Scientist: This site on a putative squalene phytoene synthase from Dothideomycetes mixes greasy, aromatic side chains with arginines, so a binder must cover nonpolar surface while accommodating charge.

The target is: MPLNYDSPSFTLQTFIPPHARDAYLAIRAFNIDVARVADQTSNTTVGRMRMQFWRDAVTRALQGSPPKEPVAVLLAHAAESLNARTGGHARLGKSWFLRIISEREKALGNPPFANLAALESLCH

The starting minibinder is: DEDDEELAEDLENAIYIFKEALKSSGGEWPDDAREDFEYMLSLYSRLKGDPEIFDRYYSELLS

Structure prediction before any mutation:
């Protein structure tokens, strides 16, 4: 398993900044849209259905077959560009996106994480 | 678990992507981008069991 992040000369060194910008923007847009699920739904069942949509969308986007959703299309483009340039060594991995979705799903029915932490502070 | 190693690798790539993009932005970071970066670093540090990872990456970004 190539987890040698302690060396600055490993494969990520070949990563070109323009490809990082596209991937960065895709990740930022994804985070915004998933965070908005809680703001846009008061019903946790609907919110969980939208989280499942995002799980499927991410999976399909990273396989090269995104749904007709602008952020999913952006992810697919960024992942393809990154994979082609680095031979798969610096990829947008599905596991990270799925972890973000699961963490946001746990928070459905409550305020955003910052609000929850602030609420607990006030109670002390 | 073996999912933790795959997640750690994926996080390392995402952290690198954010670091490079944020460094090239001239040092001005939207608050939500900083929060995302800090979240990724906290999760990565926890997965690796190495709190120095957070300080290493975050301090390099700020300097």
């Amino acid at each position: 398993m190539p987890l040698n992040y302690d060396s600055p000369s490993f494969t990520l060194q070949t990563f070109i900044p323009p490809h990082a910008r596209d991937a960065y923007l895709a990740i930022r847009a994804f985070n915004i849209d998933v965070a908005r699920v809680a703001d846009q739904t008061s019903n946790t069942t609907v919110g969980r259905m939208r989280m499942q949509f995002w799980r499927d969308a991410v999976t399909r986007a990273l396989q090269g077959s995104p749904p007709k959703e602008p952020v999913a299309v952006l992810l697919a483009h960024a992942a393809e560009s990154l994979n082609a340039r680095t031979g798969g060594h610096a990829r947008l991995g599905k596991s990270w996106f799925l972890r973000i979705i699961s963490e946001r799903e746990k928070a459905l029915g409550n305020p955003p994480f910052a609000n929850l932490a602030a609420l607990e502070s006030l109670c002390h | 678990d073996e999912d933790d190693e795959e997640l750690a690798e994926d996080l390392e790539n995402a952290i690198y992507i954010f670091k490079e993009a944020l460094k090239s932005s001239g040092g001005e970071w939207p608050d939500d981008a900083r929060e995302d970066f800090e979240y990724m670093l906290s999760l990565y540090s926890r997965l690796k069991g190495d709190p120095e990872i957070f300080d290493r990456y975050y301090s390099e970004l700020l300097s």

Colleague: Every structure and outcome here is predicted rather than measured. Each design makes swaps in the parent, the best binder so far, and replaces it only by scoring above it.

Scientist: What comes of Ala14 to Ile with Arg46 to Trp?

Colleague: It scores below the parent, with no reliable pose. Ala14, in the binder's first helix, grazes target Ile27 and Trp96, while Arg46, in the second, sits near target Arg99. Any relief of that charge repulsion may be outweighed by added bulk.

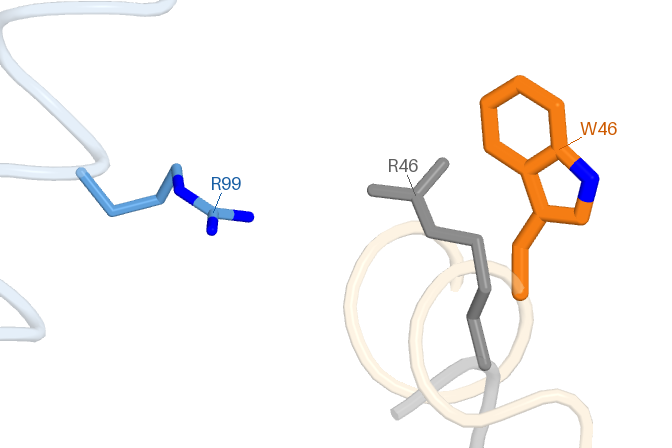
Arg46 to Trp overlaid on the parent's pose near target Arg99, with the old side chain gray, the new orange and the target blue. Here and below, any dashes link polar atoms that lie close in one sampled model; some don't hold up in repeat predictions, and the text doesn't count them.

Scientist: And Glu5 to Leu, Ile17 to Arg and Asp32 to Trp?

Colleague: That scores far below the parent and cannot be placed confidently. Ile17 rests against target Ala23 and Tyr24, and Asp32 pairs with target Arg28. Burying a charge and losing a salt bridge could both hurt.

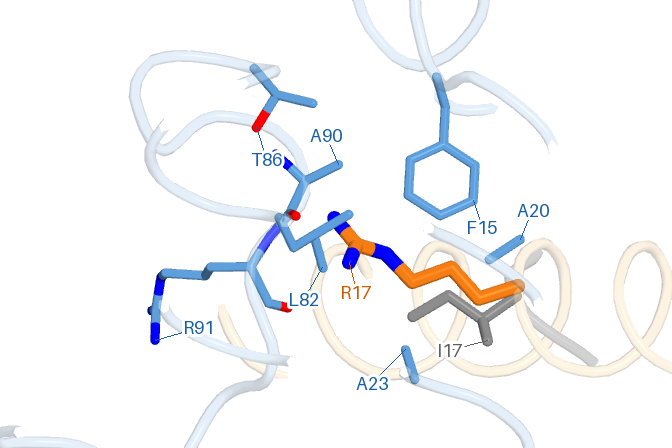
Ile17 to Arg overlaid on the parent's pose, near target Ala23 and Leu82.

Scientist: How about Glu6 to Leu and Asp10 to Ile?

Colleague: The design scores below the parent, its placement uncertain. Glu6 only skims the target, but Asp10 forms a salt bridge with target Arg91 and hydrogen bonds to target Ser95's backbone and side chain. Isoleucine's side chain can do neither.

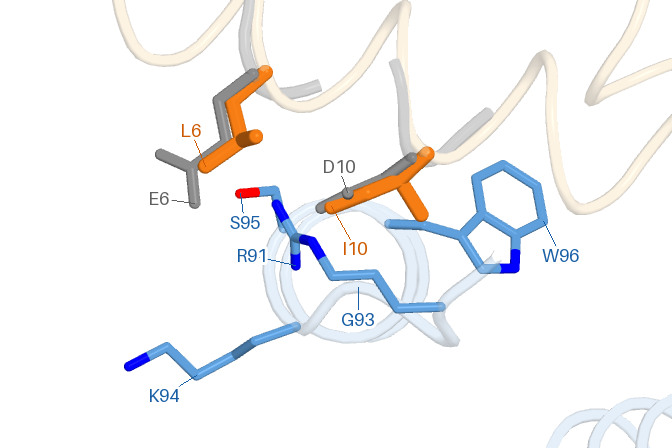
Asp10 to Ile and Glu6 to Leu overlaid on the parent's pose, near target Arg91 and Ser95.

Scientist: Asp10 to Ser, Glu12 to Asn and Tyr16 to His?

Colleague: Together they score below the parent, without a dependable pose. Serine is polar but lacks Asp10's charge, and histidine may poorly replace Tyr16 against target Leu12. Glu12 has no steady contact to lose.

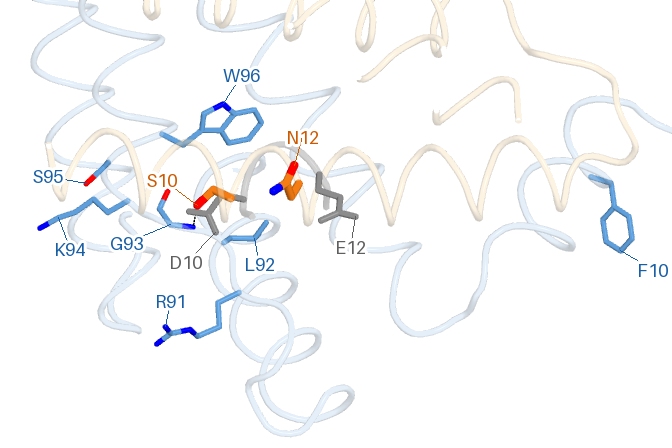
Asp10 to Ser and Glu12 to Asn, with target Arg91 and Ser95.

Scientist: What about Ser24 to Gly and Ser25 to Thr?

Colleague: This scores above the parent, and both swaps carry forward. Neither first-helix serine has a steady target contact, nor does Thr25, while Gly24 brushes target Phe15 and Pro17. The pose shifts, bringing binder Tyr16 against target Ala90 and binder Ile17 against target Leu82, though some packing elsewhere is lost. The benefit may be indirect.

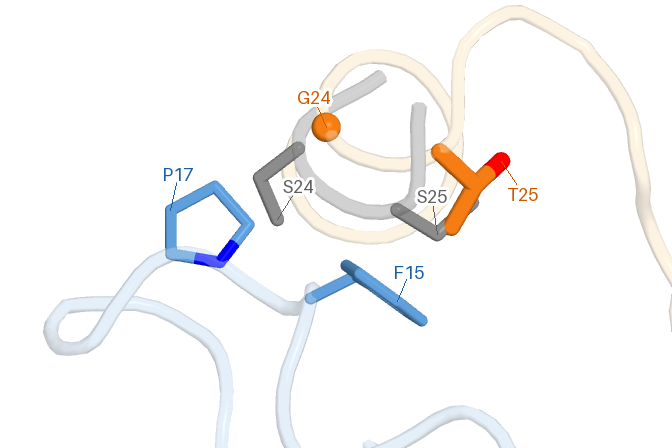
Ser24 to Gly and Ser25 to Thr near target Phe15 and Pro17, with the old binder overlaid on the new pose.

Scientist: Ala21 to Ile, Asp32 to Glu and Arg46 to Gln?

Colleague: The result scores far below the parent, and no clear pose emerges. Ala21 nestles against target Ile16 and Tyr24, where isoleucine may not fit. The other swaps alter salt bridges, from Asp32 to target Arg28 and from Arg46 to target Glu120.

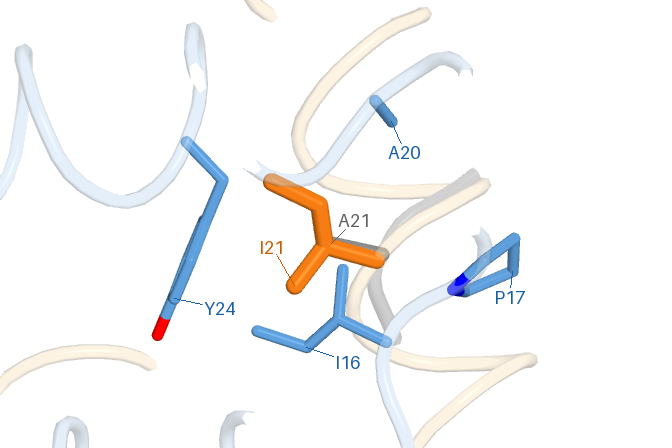
Ala21 to Ile overlaid on the parent's pose, near target Ile16 and Tyr24.

Scientist: How do Ala21 to Phe, Thr25 to Met and Asp36 to Thr fare?

Colleague: They score far below the parent, leaving the pose unresolved. Phenylalanine may crowd alanine's niche, and threonine cannot reproduce Asp36's salt bridge to target Arg28.

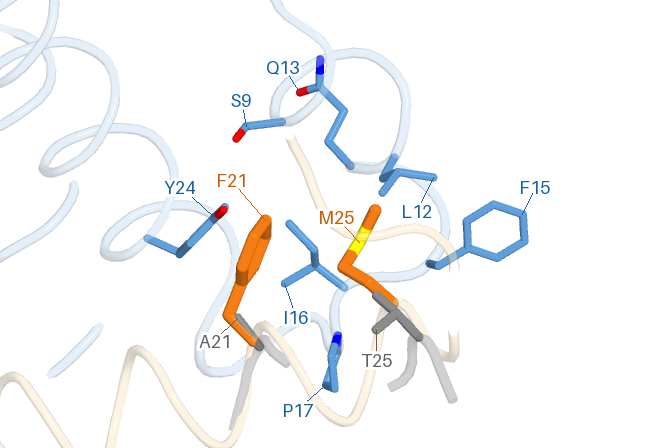
Ala21 to Phe and Thr25 to Met overlaid on the parent's pose, near target Leu12, Ile16 and Tyr24.

Scientist: Asn13 to Ser with Phe18 to Tyr?

Colleague: That pair scores above the parent and is kept. Ser13 preserves the hydrogen bond to target Arg91's backbone, and Tyr18 covers target Tyr24, Ile27 and Arg28 as phenylalanine does. Binder Leu7 regains target Trp96, but the swapped residues' contacts don't explain the gain.

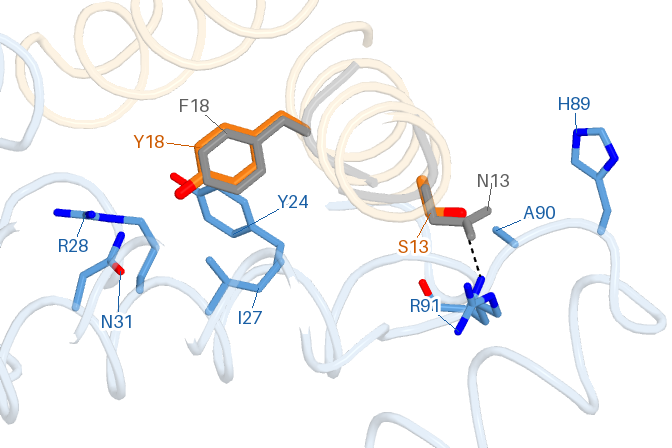
Phe18 to Tyr and Asn13 to Ser, with target Tyr24, Ile27, Arg28 and Arg91.

Scientist: And Asp10 to Ser with Tyr18 to Ile?

Colleague: It scores far below the parent, in a different pose. Position 10 leaves target Arg91 and Ser95 for target Ser9 and Arg28, and Ile18 lands on target Ile16. The carboxylate, the ring or both probably help orient the binder.

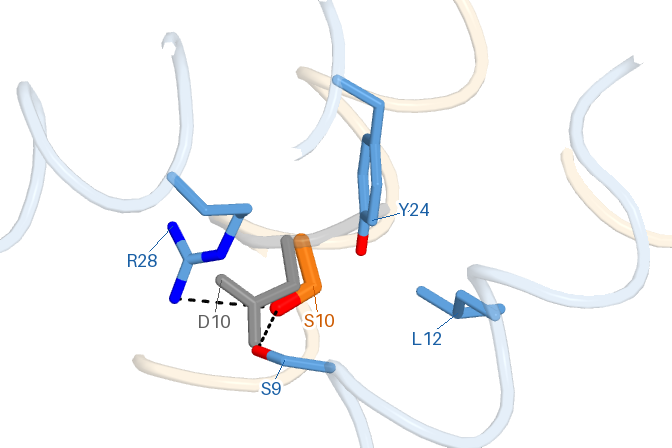
Asp10 to Ser near target Ser9 and Arg28, with the old binder overlaid on the new pose.

Scientist: Glu9 to Ser, Ile17 to Met and Ala33 to Ile?

Colleague: This design scores far below the parent and lacks a trustworthy pose. Glu9's salt bridge to target Arg91 is removed. Flexible methionine may fit less snugly than Ile17 among target Ala23, Tyr24, Ile27 and Leu82, and enlarging Ala33 may crowd that same tyrosine.

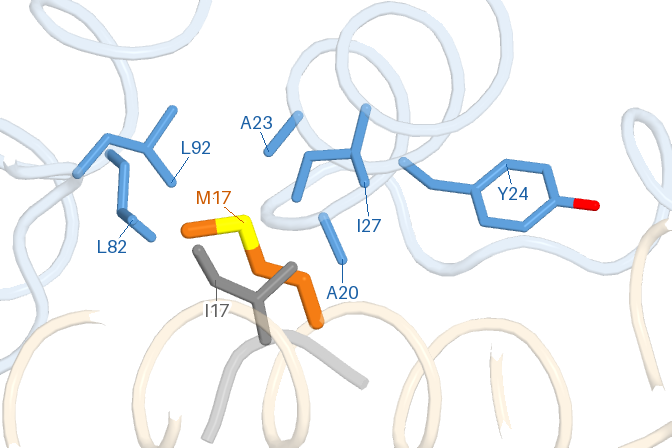
Ile17 to Met among target Ala23, Tyr24, Ile27 and Leu82.

Scientist: What of Glu20 to Asp and Asp36 to Ser?

Colleague: They score far below the parent, with placement unclear. Glu20 hydrogen bonds to target His19, and Asp36 engages target Arg28 and Asn31. Shorter side chains may not reach, and serine also gives up the charge.

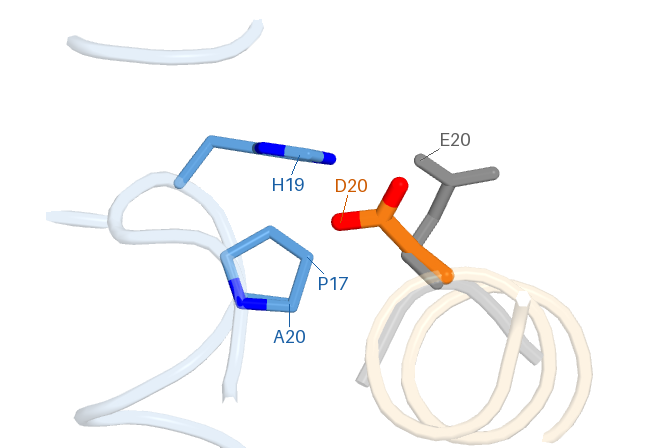
Glu20 to Asp overlaid on the parent's pose, near target His19.

Scientist: Asp36 to Glu and Leu43 to Val?

Colleague: The design scores above the parent and replaces it. On the second helix, Glu36 keeps the salt bridge to target Arg28 and the hydrogen bond to target Asn31, and adds packing against that asparagine. Val43 meets target Trp96, whereas leucine lies against target Arg99. Either the longer acid or the nonpolar pairing could help.

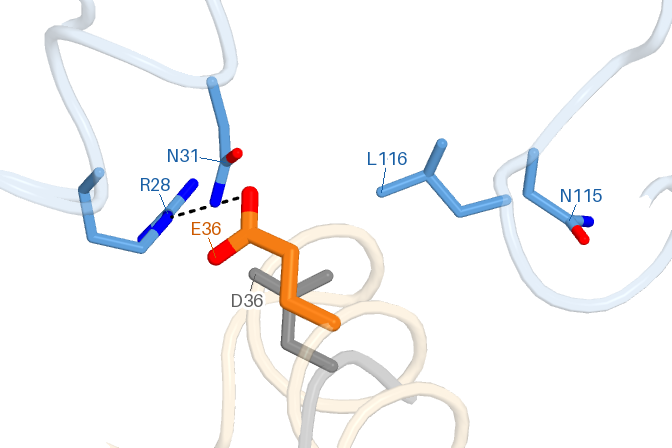
Asp36 to Glu beside target Arg28 and Asn31.

Scientist: How about Asp10 to Val, Ile17 to Glu and Leu22 to Asp?

Colleague: That scores far below the parent, with no convincing pose. Valine forfeits Asp10's polar bonds, while acids replace two hydrophobic residues lying against target Tyr24. Stripping water from those charges is probably costly.

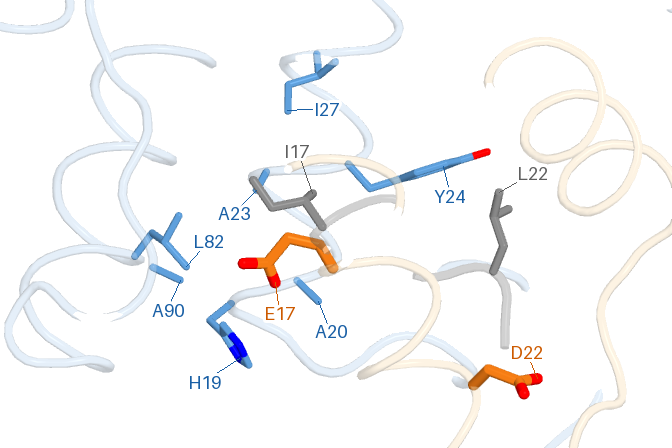
Ile17 to Glu and Leu22 to Asp, with target Tyr24, Ile27 and Leu82.

Scientist: Ala21 to Glu with Met40 to Tyr?

Colleague: The pair scores far below the parent and has no settled placement. Glutamate brings size and charge to Ala21's spot beside target Tyr24, and a rigid ring may not mold to target Trp96 as Met40 does.

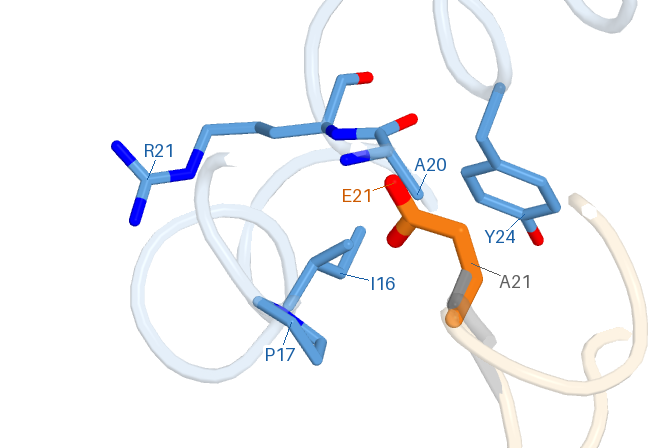
Ala21 to Glu overlaid on the parent's pose, near target Ile16 and Tyr24.

Scientist: Leu11 to Arg and Glu35 to Tyr?

Colleague: These score far below the parent, and the pose is uncertain. Glu35 has no steady target partner, so the likelier cause is putting a charge where Leu11 covers target Trp96.

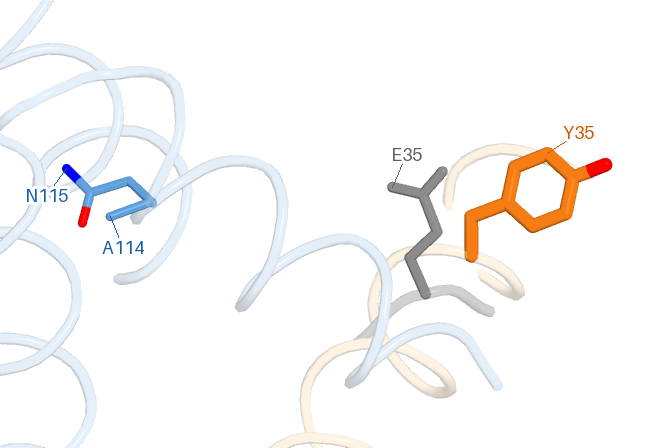
Glu35 to Tyr, with target Ala114 and Asn115.

Scientist: What happens with Leu7 to Tyr, Lys23 to Pro and Arg46 to Lys?

Colleague: The design scores below the parent. Tyr7 keeps leucine's contacts with target Ser95, Trp96 and Arg99, and Lys46 avoids the close approach to that arginine. However, binder Val43 loses target Trp96, and Pro23, though off the interface, may strain the first helix.

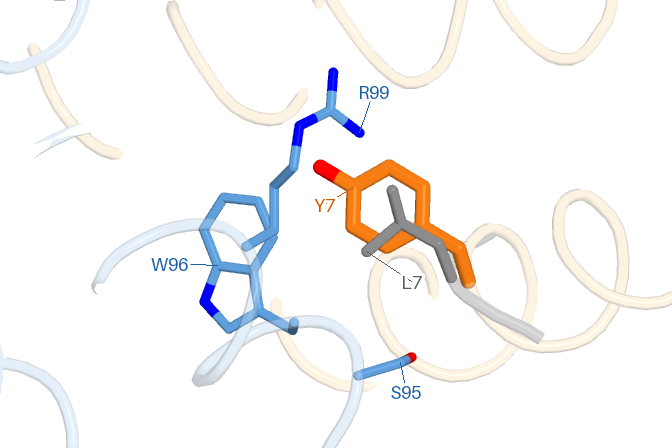
Leu7 to Tyr beside target Ser95, Trp96 and Arg99.

Scientist: Glu28 to Arg, Trp29 to Ile and Tyr39 to Glu?

Colleague: They score above the parent, and all are retained. In the binder's loop, position 28 still skims target Leu12 and position 29 still lacks a steady contact. Glu39 lies against target Trp96 as tyrosine does. Binder Val43 gains target Arg99, while binder Glu36 loses its hydrogen bond to target Asn31. These contacts offer no clear explanation.

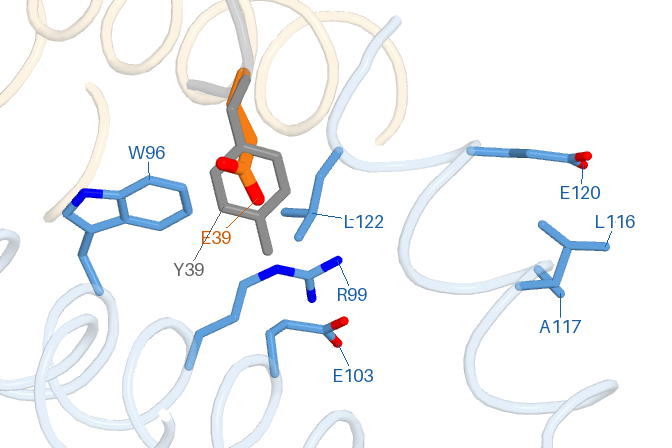
Tyr39 to Glu, with target Trp96 and Arg99.

Scientist: And Glu9 to Arg, Ala14 to Asn and Leu61 to Ala?

Colleague: This scores above the parent and carries forward. Asn14 rests against target Trp96, which alanine only grazes, so it may fill spare room. Neither Arg9 nor third-helix Ala61 steadily touches the target. Binder Thr25 and Arg28 gain packing on target Ile16 and Leu12 respectively, while some contacts lapse, including binder Leu22's with target Tyr24.

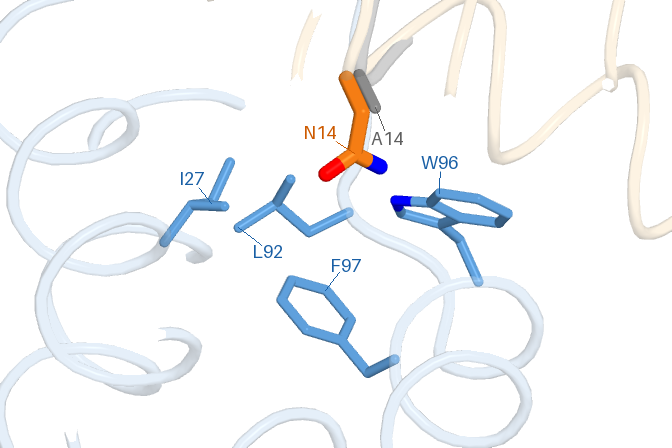
Ala14 to Asn among target Ile27, Leu92, Trp96 and Phe97.

Scientist: Which design is best overall?

Colleague: That last one, which scores far above the start and has a confidently predicted interface: DEDDEELARDLESNIYIYKEALKGTGGRIPDDAREEFEEMLSVYSRLKGDPEIFDRYYSEALS

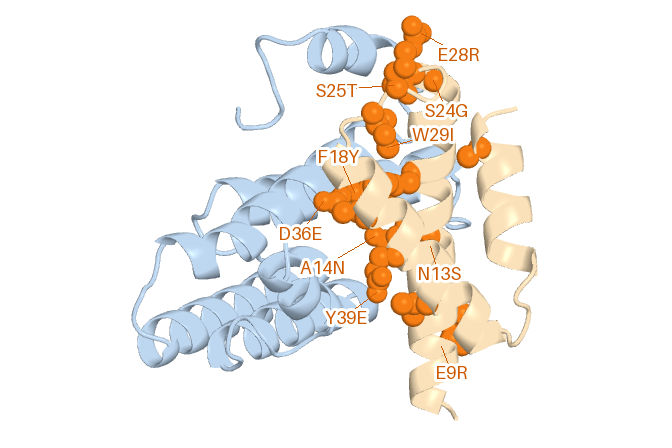
The final complex, with the target pale blue, the binder pale orange and side chains that differ from the start as orange spheres.

Scientist: So what does this target want from a binder?

Colleague: The swaps come in groups, so individual preferences are inferences. The predictions favor binder Ile17, an aromatic ring at 18 and a small Ala21 around target Tyr24. They also favor surrounding target Trp96 with the binder's nonpolar Leu7, Leu11, Met40 and Val43, with polar Asn14 and Glu39 accommodated alongside.

For polar contacts, they favor binder Asp10 at target Ser95, binder Ser13 at target Arg91's backbone, binder Glu20 at target His19, and binder Asp32 and Glu36 at target Arg28. They disfavor charge at binder positions 11 and 17, larger side chains at 21, and losing the acids at 10, 32 and 36.